A tyrosine on a helix of the target, an ArsR family transcriptional regulator, stood out in the binding site, offering both a ring to pack against and a hydroxyl for hydrogen bonding.

The target sequence: MRSNDPADALHAILNMRRYLLLKHIAGDPTGCTISQLQASLPEQSPTGIYRDCLALEHAGLIQPTGGIPRRPHVESSWELATDVHALLATLAASFPARS

The starting design, a 94-residue minibinder: MSKSKYSFFDRKFLFALLRLAIRIAKNEYGLPEGEEKVAESLVDKAEESENSKEAAENIFKALEPLKDYFKANKIEDVEEILEALKFMIKDILQ

Structure prediction before any mutation:
């Protein structure tokens, strides 16, 4: 379920761990599993990566690959939910620049 | 040493993110309009610069008054947010 507060979406991006996860997910058009993300970010635990992915999903930045619900026997795989630039433009429209 | 030129995390992303952060600081955390305008002007100058070092210097100048203002207003996660922004500046402009 997506947050209605634009500040929550920005807060999700403004974290070094979540930014790095988002970069890796955006860089793989077939999606990224938790195992692949951990291999790229070995100082982060799988549990931490999963929680950060849930935060990014809540913010509307990523989704399960293909929109397929997660399953108990299938490793989670993540893809971008939308174009990051389009998301930022939509959020910026909530705070119009008057100058 | 092959690099993809298609990255979602480019200069356009960085400057859009910085402007959004400034507007949220104004709208949600009470950043004064004068300080908002100064920060926006520095981001504009950074975006117009072709020199990455000059662009980064202007962005860091835009961030300085935001840091002090947020700390004075006891905003949570300020240092974490600023660390993320500083990392993104180096990652994208270098």

All structures and binding effects described here came from computational prediction, and none from laboratory measurement. The binder approached that tyrosine, Tyr19, with its N-terminal loop and helix 4, while its helix 1 lay across target Leu10, Leu88 and Phe95. Each mutant was built on and compared with the reference, meaning the best design up to that point.

## L17Y+L85M

The prediction was that L17Y+L85M, if tested, would come out far behind the reference. Binder Tyr17 in helix 1 met target Leu10, Ile13 and Leu14 as the leucine had, and Met85 in helix 4 stayed against target Leu14. However, the binder shifted, and its Ile24 left target Phe95. A bulky ring with a polar tip may have suited this hydrophobic patch poorly, though the methionine could have contributed.

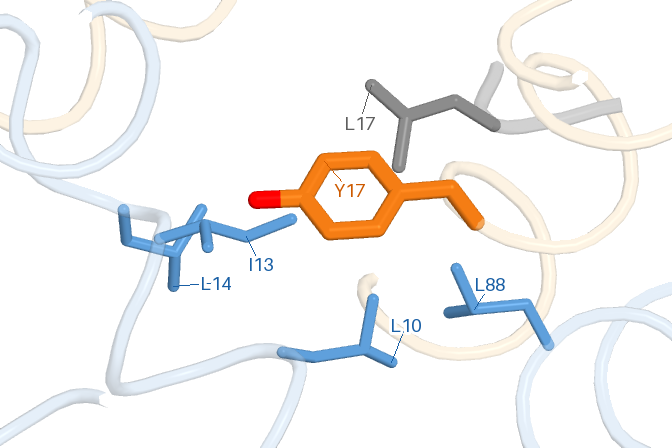
L17Y beside target Leu10, Ile13, Leu14 and Leu88, with the old side chain gray, the new one orange and target residues blue. Throughout, dashed lines are the polar contacts of just the one model drawn; the text goes by what most predictions agree on, which may be fewer bonds.

## E83Q+F87I

Checked in silico, E83Q+F87I looked like a severe downgrade. In binder helix 4, Phe87 had rested on target Met16, Tyr19 and Leu20, whereas Glu83 only grazed that methionine. The mutant could not be placed reliably, so its contacts were unknown. Losing the broad aromatic face seemed the likelier cause.

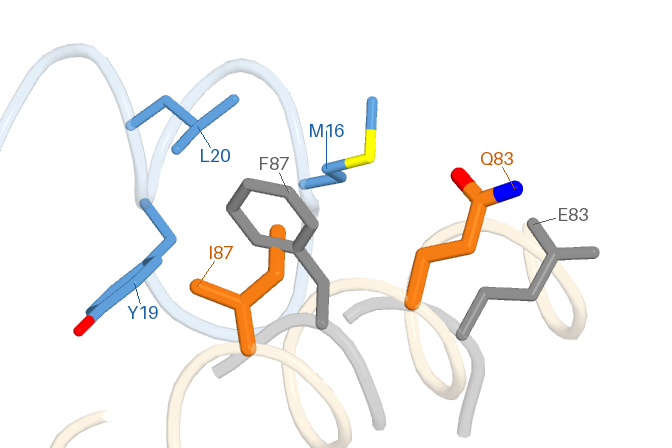
E83Q+F87I with target Met16, Tyr19 and Leu20.

## K12D+E80Y

Grafting K12D+E80Y onto the reference loosened its predicted grip. Binder Lys12 in helix 1 had lain against target His85, which the shorter aspartate scarcely reached. In helix 4, Tyr80 preserved the glutamate's hydrogen bond to target Asn15 and added packing there. That addition may have been worth less than the lysine's long chain.

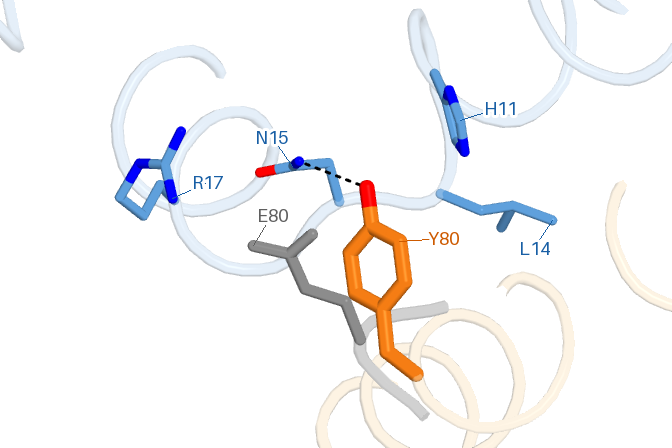
E80Y with target His11, Leu14, Asn15 and Arg17.

## E28D+A84L

In the E28D+A84L mutant, the binder's modelled hold was weaker. Shortening Glu28 in helix 1 withdrew a negative charge from near target Asp5, normally a welcome change. In helix 4, Leu84 kept the alanine's contacts with target Leu14 and Asn15 and also reached Met16 and Tyr19. Yet the binder moved, separating its Ile24 from target Leu10 and its Leu85 from target Leu14. The leucine may have acted as a wedge.

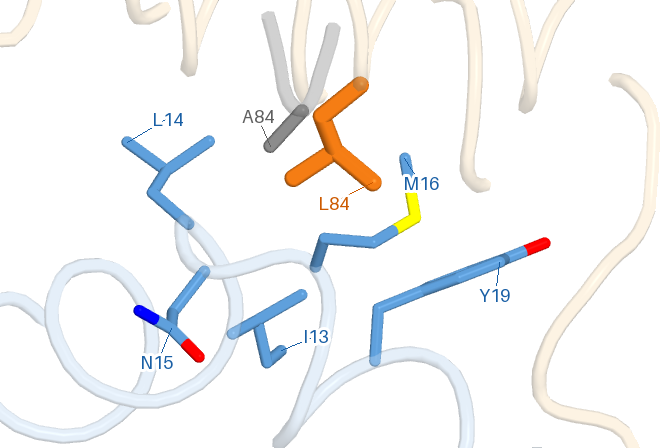
A84L with target Ile13, Leu14, Asn15, Met16 and Tyr19.

## R23K+N27Y

When R23K+N27Y was made, predicted binding went up. In helix 1, binder Lys23 gave up the arginine's hydrogen bond to the backbone of target Phe95, but still lay against that residue and traded target Ala97 for Ala92. Binder Tyr27 also retained Phe95 and reached target Ser99. A ring plausibly made a better neighbor for phenylalanine than a small amide, although neither replacement was tried alone. This mutant became the reference.

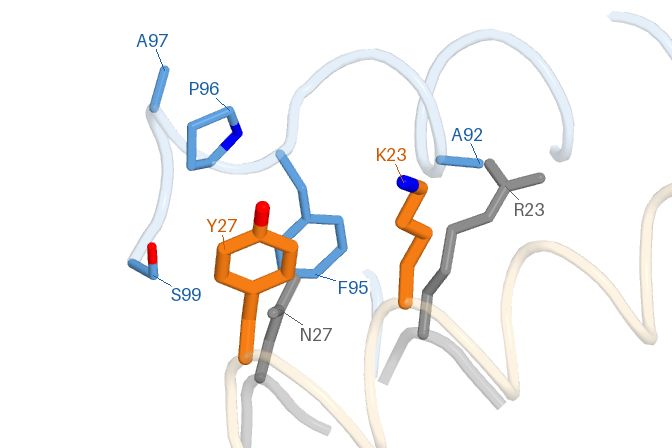
R23K+N27Y with target Ala92, Phe95, Pro96, Ala97 and Ser99.

## F13H+I92T

Under F13H+I92T, computed affinity moved sharply downward. Binder Phe13 in helix 1 had nestled among target Ile13, Tyr19, Val84 and Leu88, while Ile92 in helix 4 merely brushed the tyrosine. No trustworthy complex emerged for the mutant. Burying a polar histidine was probably costly, though the threonine might also have unsettled the binder's own helix.

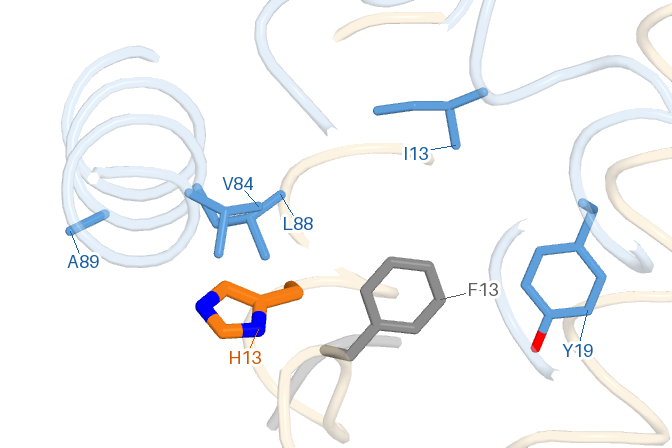
F13H with target Ile13, Tyr19, Val84, Leu88 and Ala89.

## F8Y+M88G

If tested, F8Y+M88G was expected to finish far behind the reference. Binder loop residue Phe8 had touched target Ala26, and Met88 in helix 4 had covered target Ile13, Leu14 and Tyr19. The mutant's placement was too uncertain to interpret. Glycine removes the side chain and tends to destabilize helices, which made it the stronger suspect.

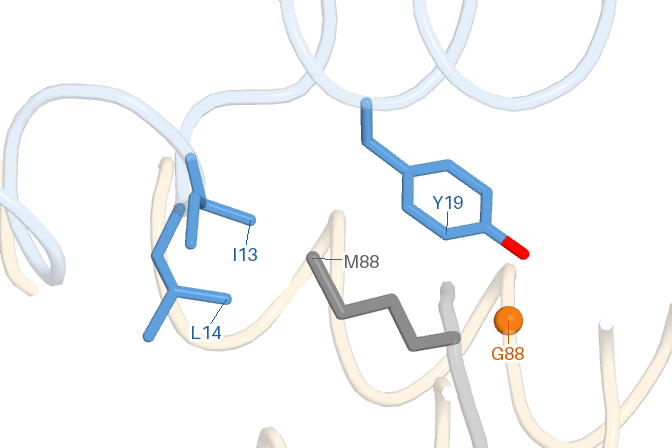
M88G with target Ile13, Leu14 and Tyr19.

## L17V+K23V

An in silico check of L17V+K23V suggested a large downgrade. In helix 1, binder Leu17 had fitted against target Leu10, Ile13, Leu14 and Leu88, which valine only skimmed. Binder Val23 kept target Phe95 but lost Ala92. Short reach may have hurt at both positions, along with valine's poor fit to helical backbones.

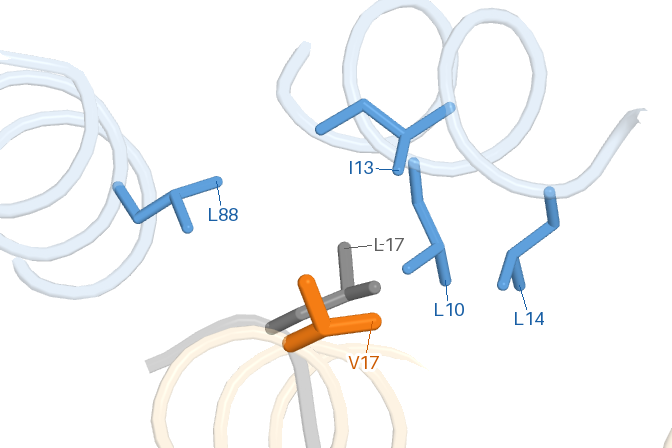
L17V with target Leu10, Ile13, Leu14 and Leu88.

## A16Y+L20Q

Adding A16Y+L20Q to the reference loosened its modelled grip. In helix 1, binder Ala16 had touched target Leu88. The tyrosine hydrogen-bonded to that residue's backbone and took over target Leu91 and Ala92, the former partners of binder Leu20, while Gln20 met target Leu10. The binder shifted, and its Phe13 lost target Tyr19 and Val84. A new hydrogen bond apparently could not repay the disturbed hydrophobic packing.

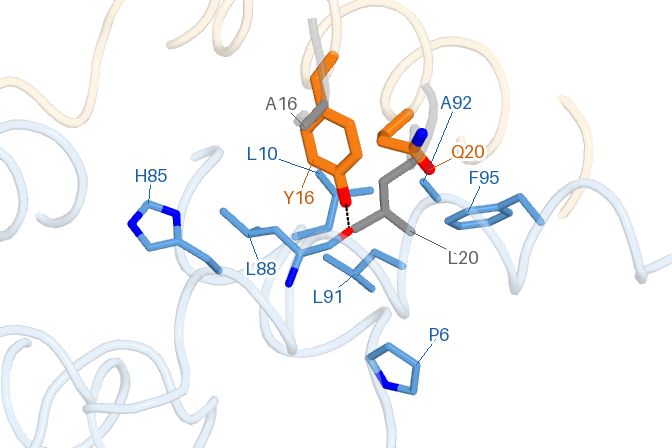
A16Y+L20Q with target Pro6, Leu10, His85, Leu88, Leu91, Ala92 and Phe95.

## A16L+L17F

In the A16L+L17F mutant, the predicted hold on the target was weaker. Binder Leu16 reached target His85 as well as Leu88, and binder Phe17 retained the partners of the leucine it replaced. Nearby, binder Phe13 lost target Tyr19 and binder Met88 lost target Ile13. The added bulk on helix 1 may have held these neighbors off the surface.

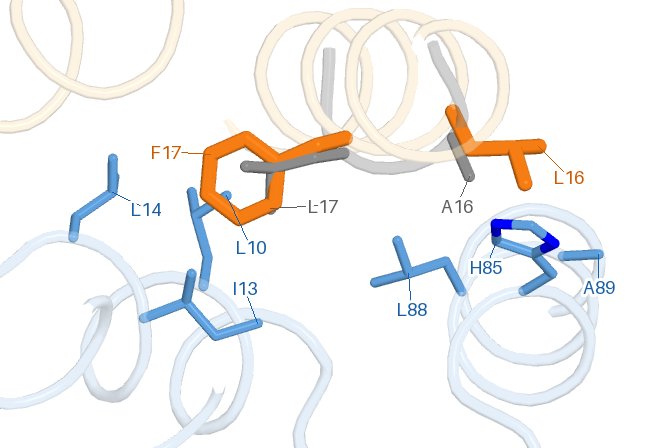
A16L+L17F with target Leu10, Ile13, Leu14, His85, Leu88 and Ala89.

## D10F

When D10F was made, computed binding went down steeply. Binder loop residue Asp10 had lacked a consistent partner in the reference. The phenylalanine settled on target Tyr19, Leu22, Lys23 and Ala26, but the binder moved and its Phe9 lost target Tyr19 and Lys23. The new ring seemed to compete for an occupied surface.

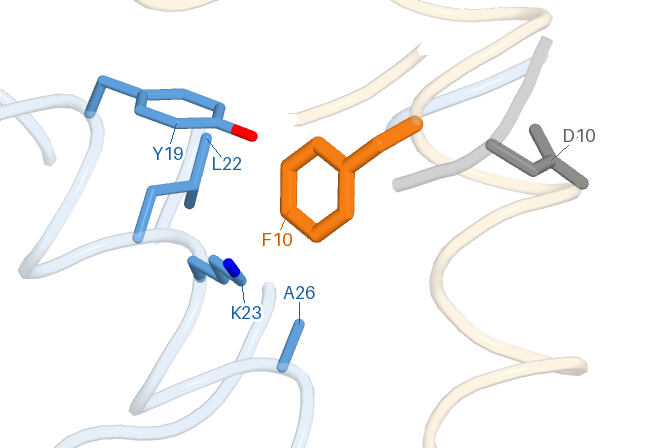
D10F with target Tyr19, Leu22, Lys23 and Ala26.

## S7D+I81A

Under S7D+I81A, predicted affinity moved upward. Binder loop residue Ser7 had hydrogen-bonded to target Asp83, whereas the new aspartate made no lasting contact. In helix 4, Ala81 still touched target Leu14, and binder Phe70 gained target Leu10. Trimming the isoleucine may have let the surfaces settle together, but the contacts did not clearly explain the gain. Both replacements entered the reference.

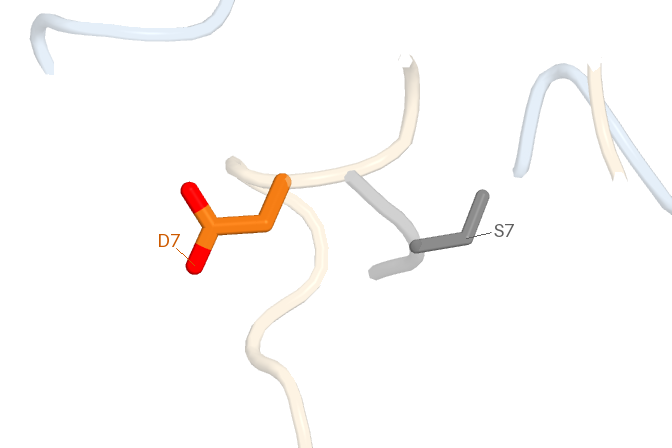
S7D, with the old binder laid onto the new pose and no target residue near enough to draw.

## Y6Q+Y27H

If tested, Y6Q+Y27H was expected to come out about level with the reference. In the binder's loop, Gln6 lost the tyrosine's packing against target Ala26 and Pro29. In helix 1, His27 kept target Phe95 but let go of Pro96. These peripheral contacts seemed to matter little, and the reference was retained.

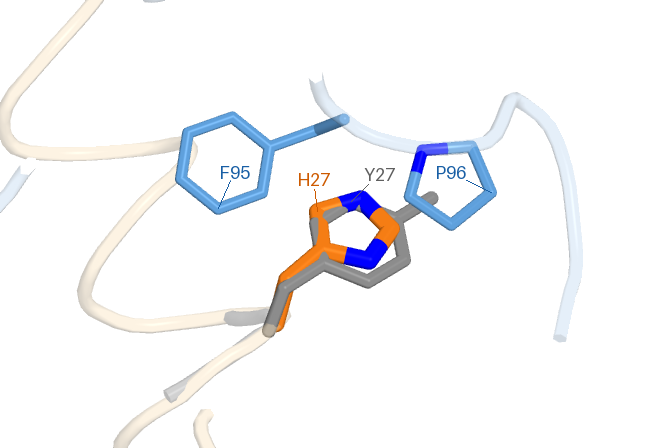
Y27H with target Phe95 and Pro96.

## A16E

Checked in silico, A16E looked like an upgrade. Binder Glu16 in helix 1 kept the alanine's contact with target Leu88 and added both packing and a hydrogen bond to target His85. Some packing was lost, including binder Phe13 against target Tyr19, while binder Phe8 gained target Leu22 and His85.

Glutamate probably suited this spot because its methylene groups could lie against leucine while its carboxylate engaged histidine. The tyrosine and leucine tried here had not formed that bond, although each came with a second replacement. A16E earned the credit alone and was carried forward.

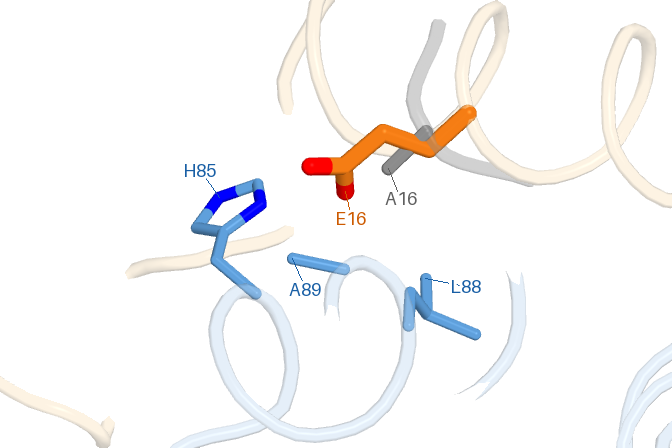
A16E with target His85, Leu88 and Ala89.

## K37E

Grafting K37E onto the reference left its predicted grip essentially unchanged. Neither lysine nor glutamate at this helix 2 position engaged the target consistently, which probably explained why reversing the charge mattered so little. The replacement was not kept.

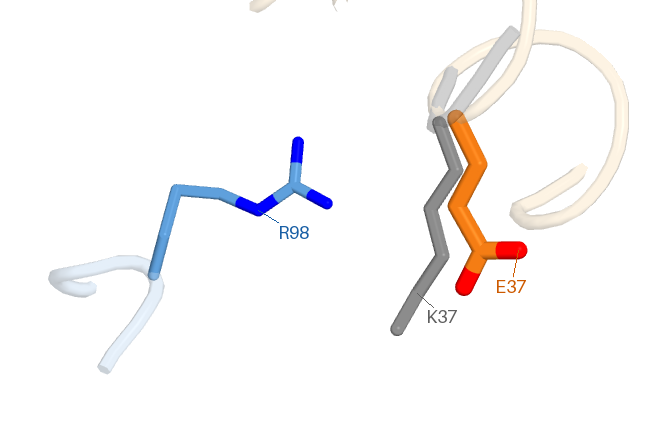
K37E with target Arg98.

## D10F+I24V

In the D10F+I24V mutant, the modelled hold was about the same, and the reference stood. Binder Val24 in helix 1 preserved the isoleucine's contacts with target Pro6, Ala7, Leu10 and Phe95. Binder Phe10 sacrificed the hydrogen bond that Asp10 by now made to target His85, and again covered target Tyr19, Leu22, Lys23 and Ala26.

This time binder Phe9 gained target Leu80, hinting that the loop accommodated the ring differently. Either I24V or the replacements adopted since D10F was first tried could have offset its earlier penalty.

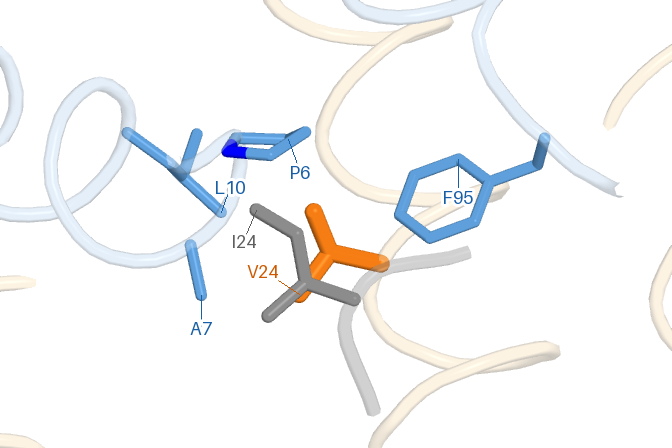
I24V with target Pro6, Ala7, Leu10 and Phe95.

## The resulting design and its lessons

The best design overall carried S7D+A16E+R23K+N27Y+I81A and was predicted to bind far better than the start, with a confidently modelled interface.

Its sequence: MSKSKYDFFDRKFLFELLRLAIKIAKYEYGLPEGEEKVAESLVDKAEESENSKEAAENIFKALEPLKDYFKANKIEDVEEALEALKFMIKDILQ

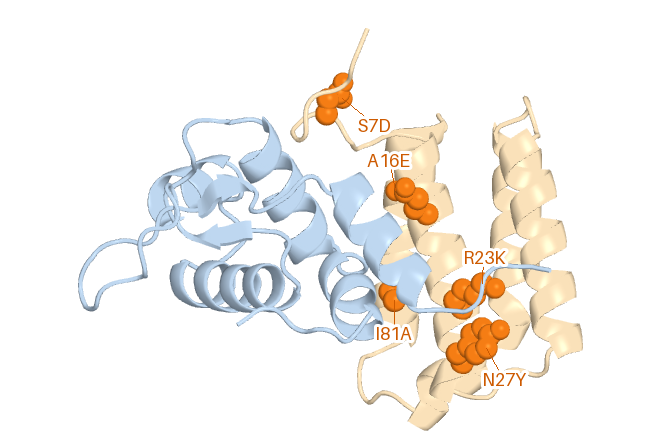
The whole final complex, with the target pale blue, the binder pale orange and side chains that differ from the start as orange spheres.

The predictions favored a closely fitted hydrophobic center. Binder Phe9, Phe87 and Met88 surrounded target Tyr19, while binder Phe13 and Leu17 covered target Ile13 and Leu88. Aromatic rings at binder positions 13 and 87, leucines at 17 and 20, a long nonpolar chain at 88 and a small one at 84 appeared preferable, though this evidence came from paired replacements.

Around that center, the predictions favored glutamate at binder position 16 facing target His85, lysine at 23 together with a ring at 27 beside target Phe95, and aspartate at 7 together with alanine at 81. The final model also linked binder Asp91 to target Tyr19 and Lys23, and binder Glu40 and Asp44 to target Arg98, but those acids were never varied.

The changes to avoid, by these predictions, were shrinking the binder's central side chains or making them polar, and adding bulk at positions 17 or 84. Extra contacts tended not to help when they came at the expense of well-placed neighbors.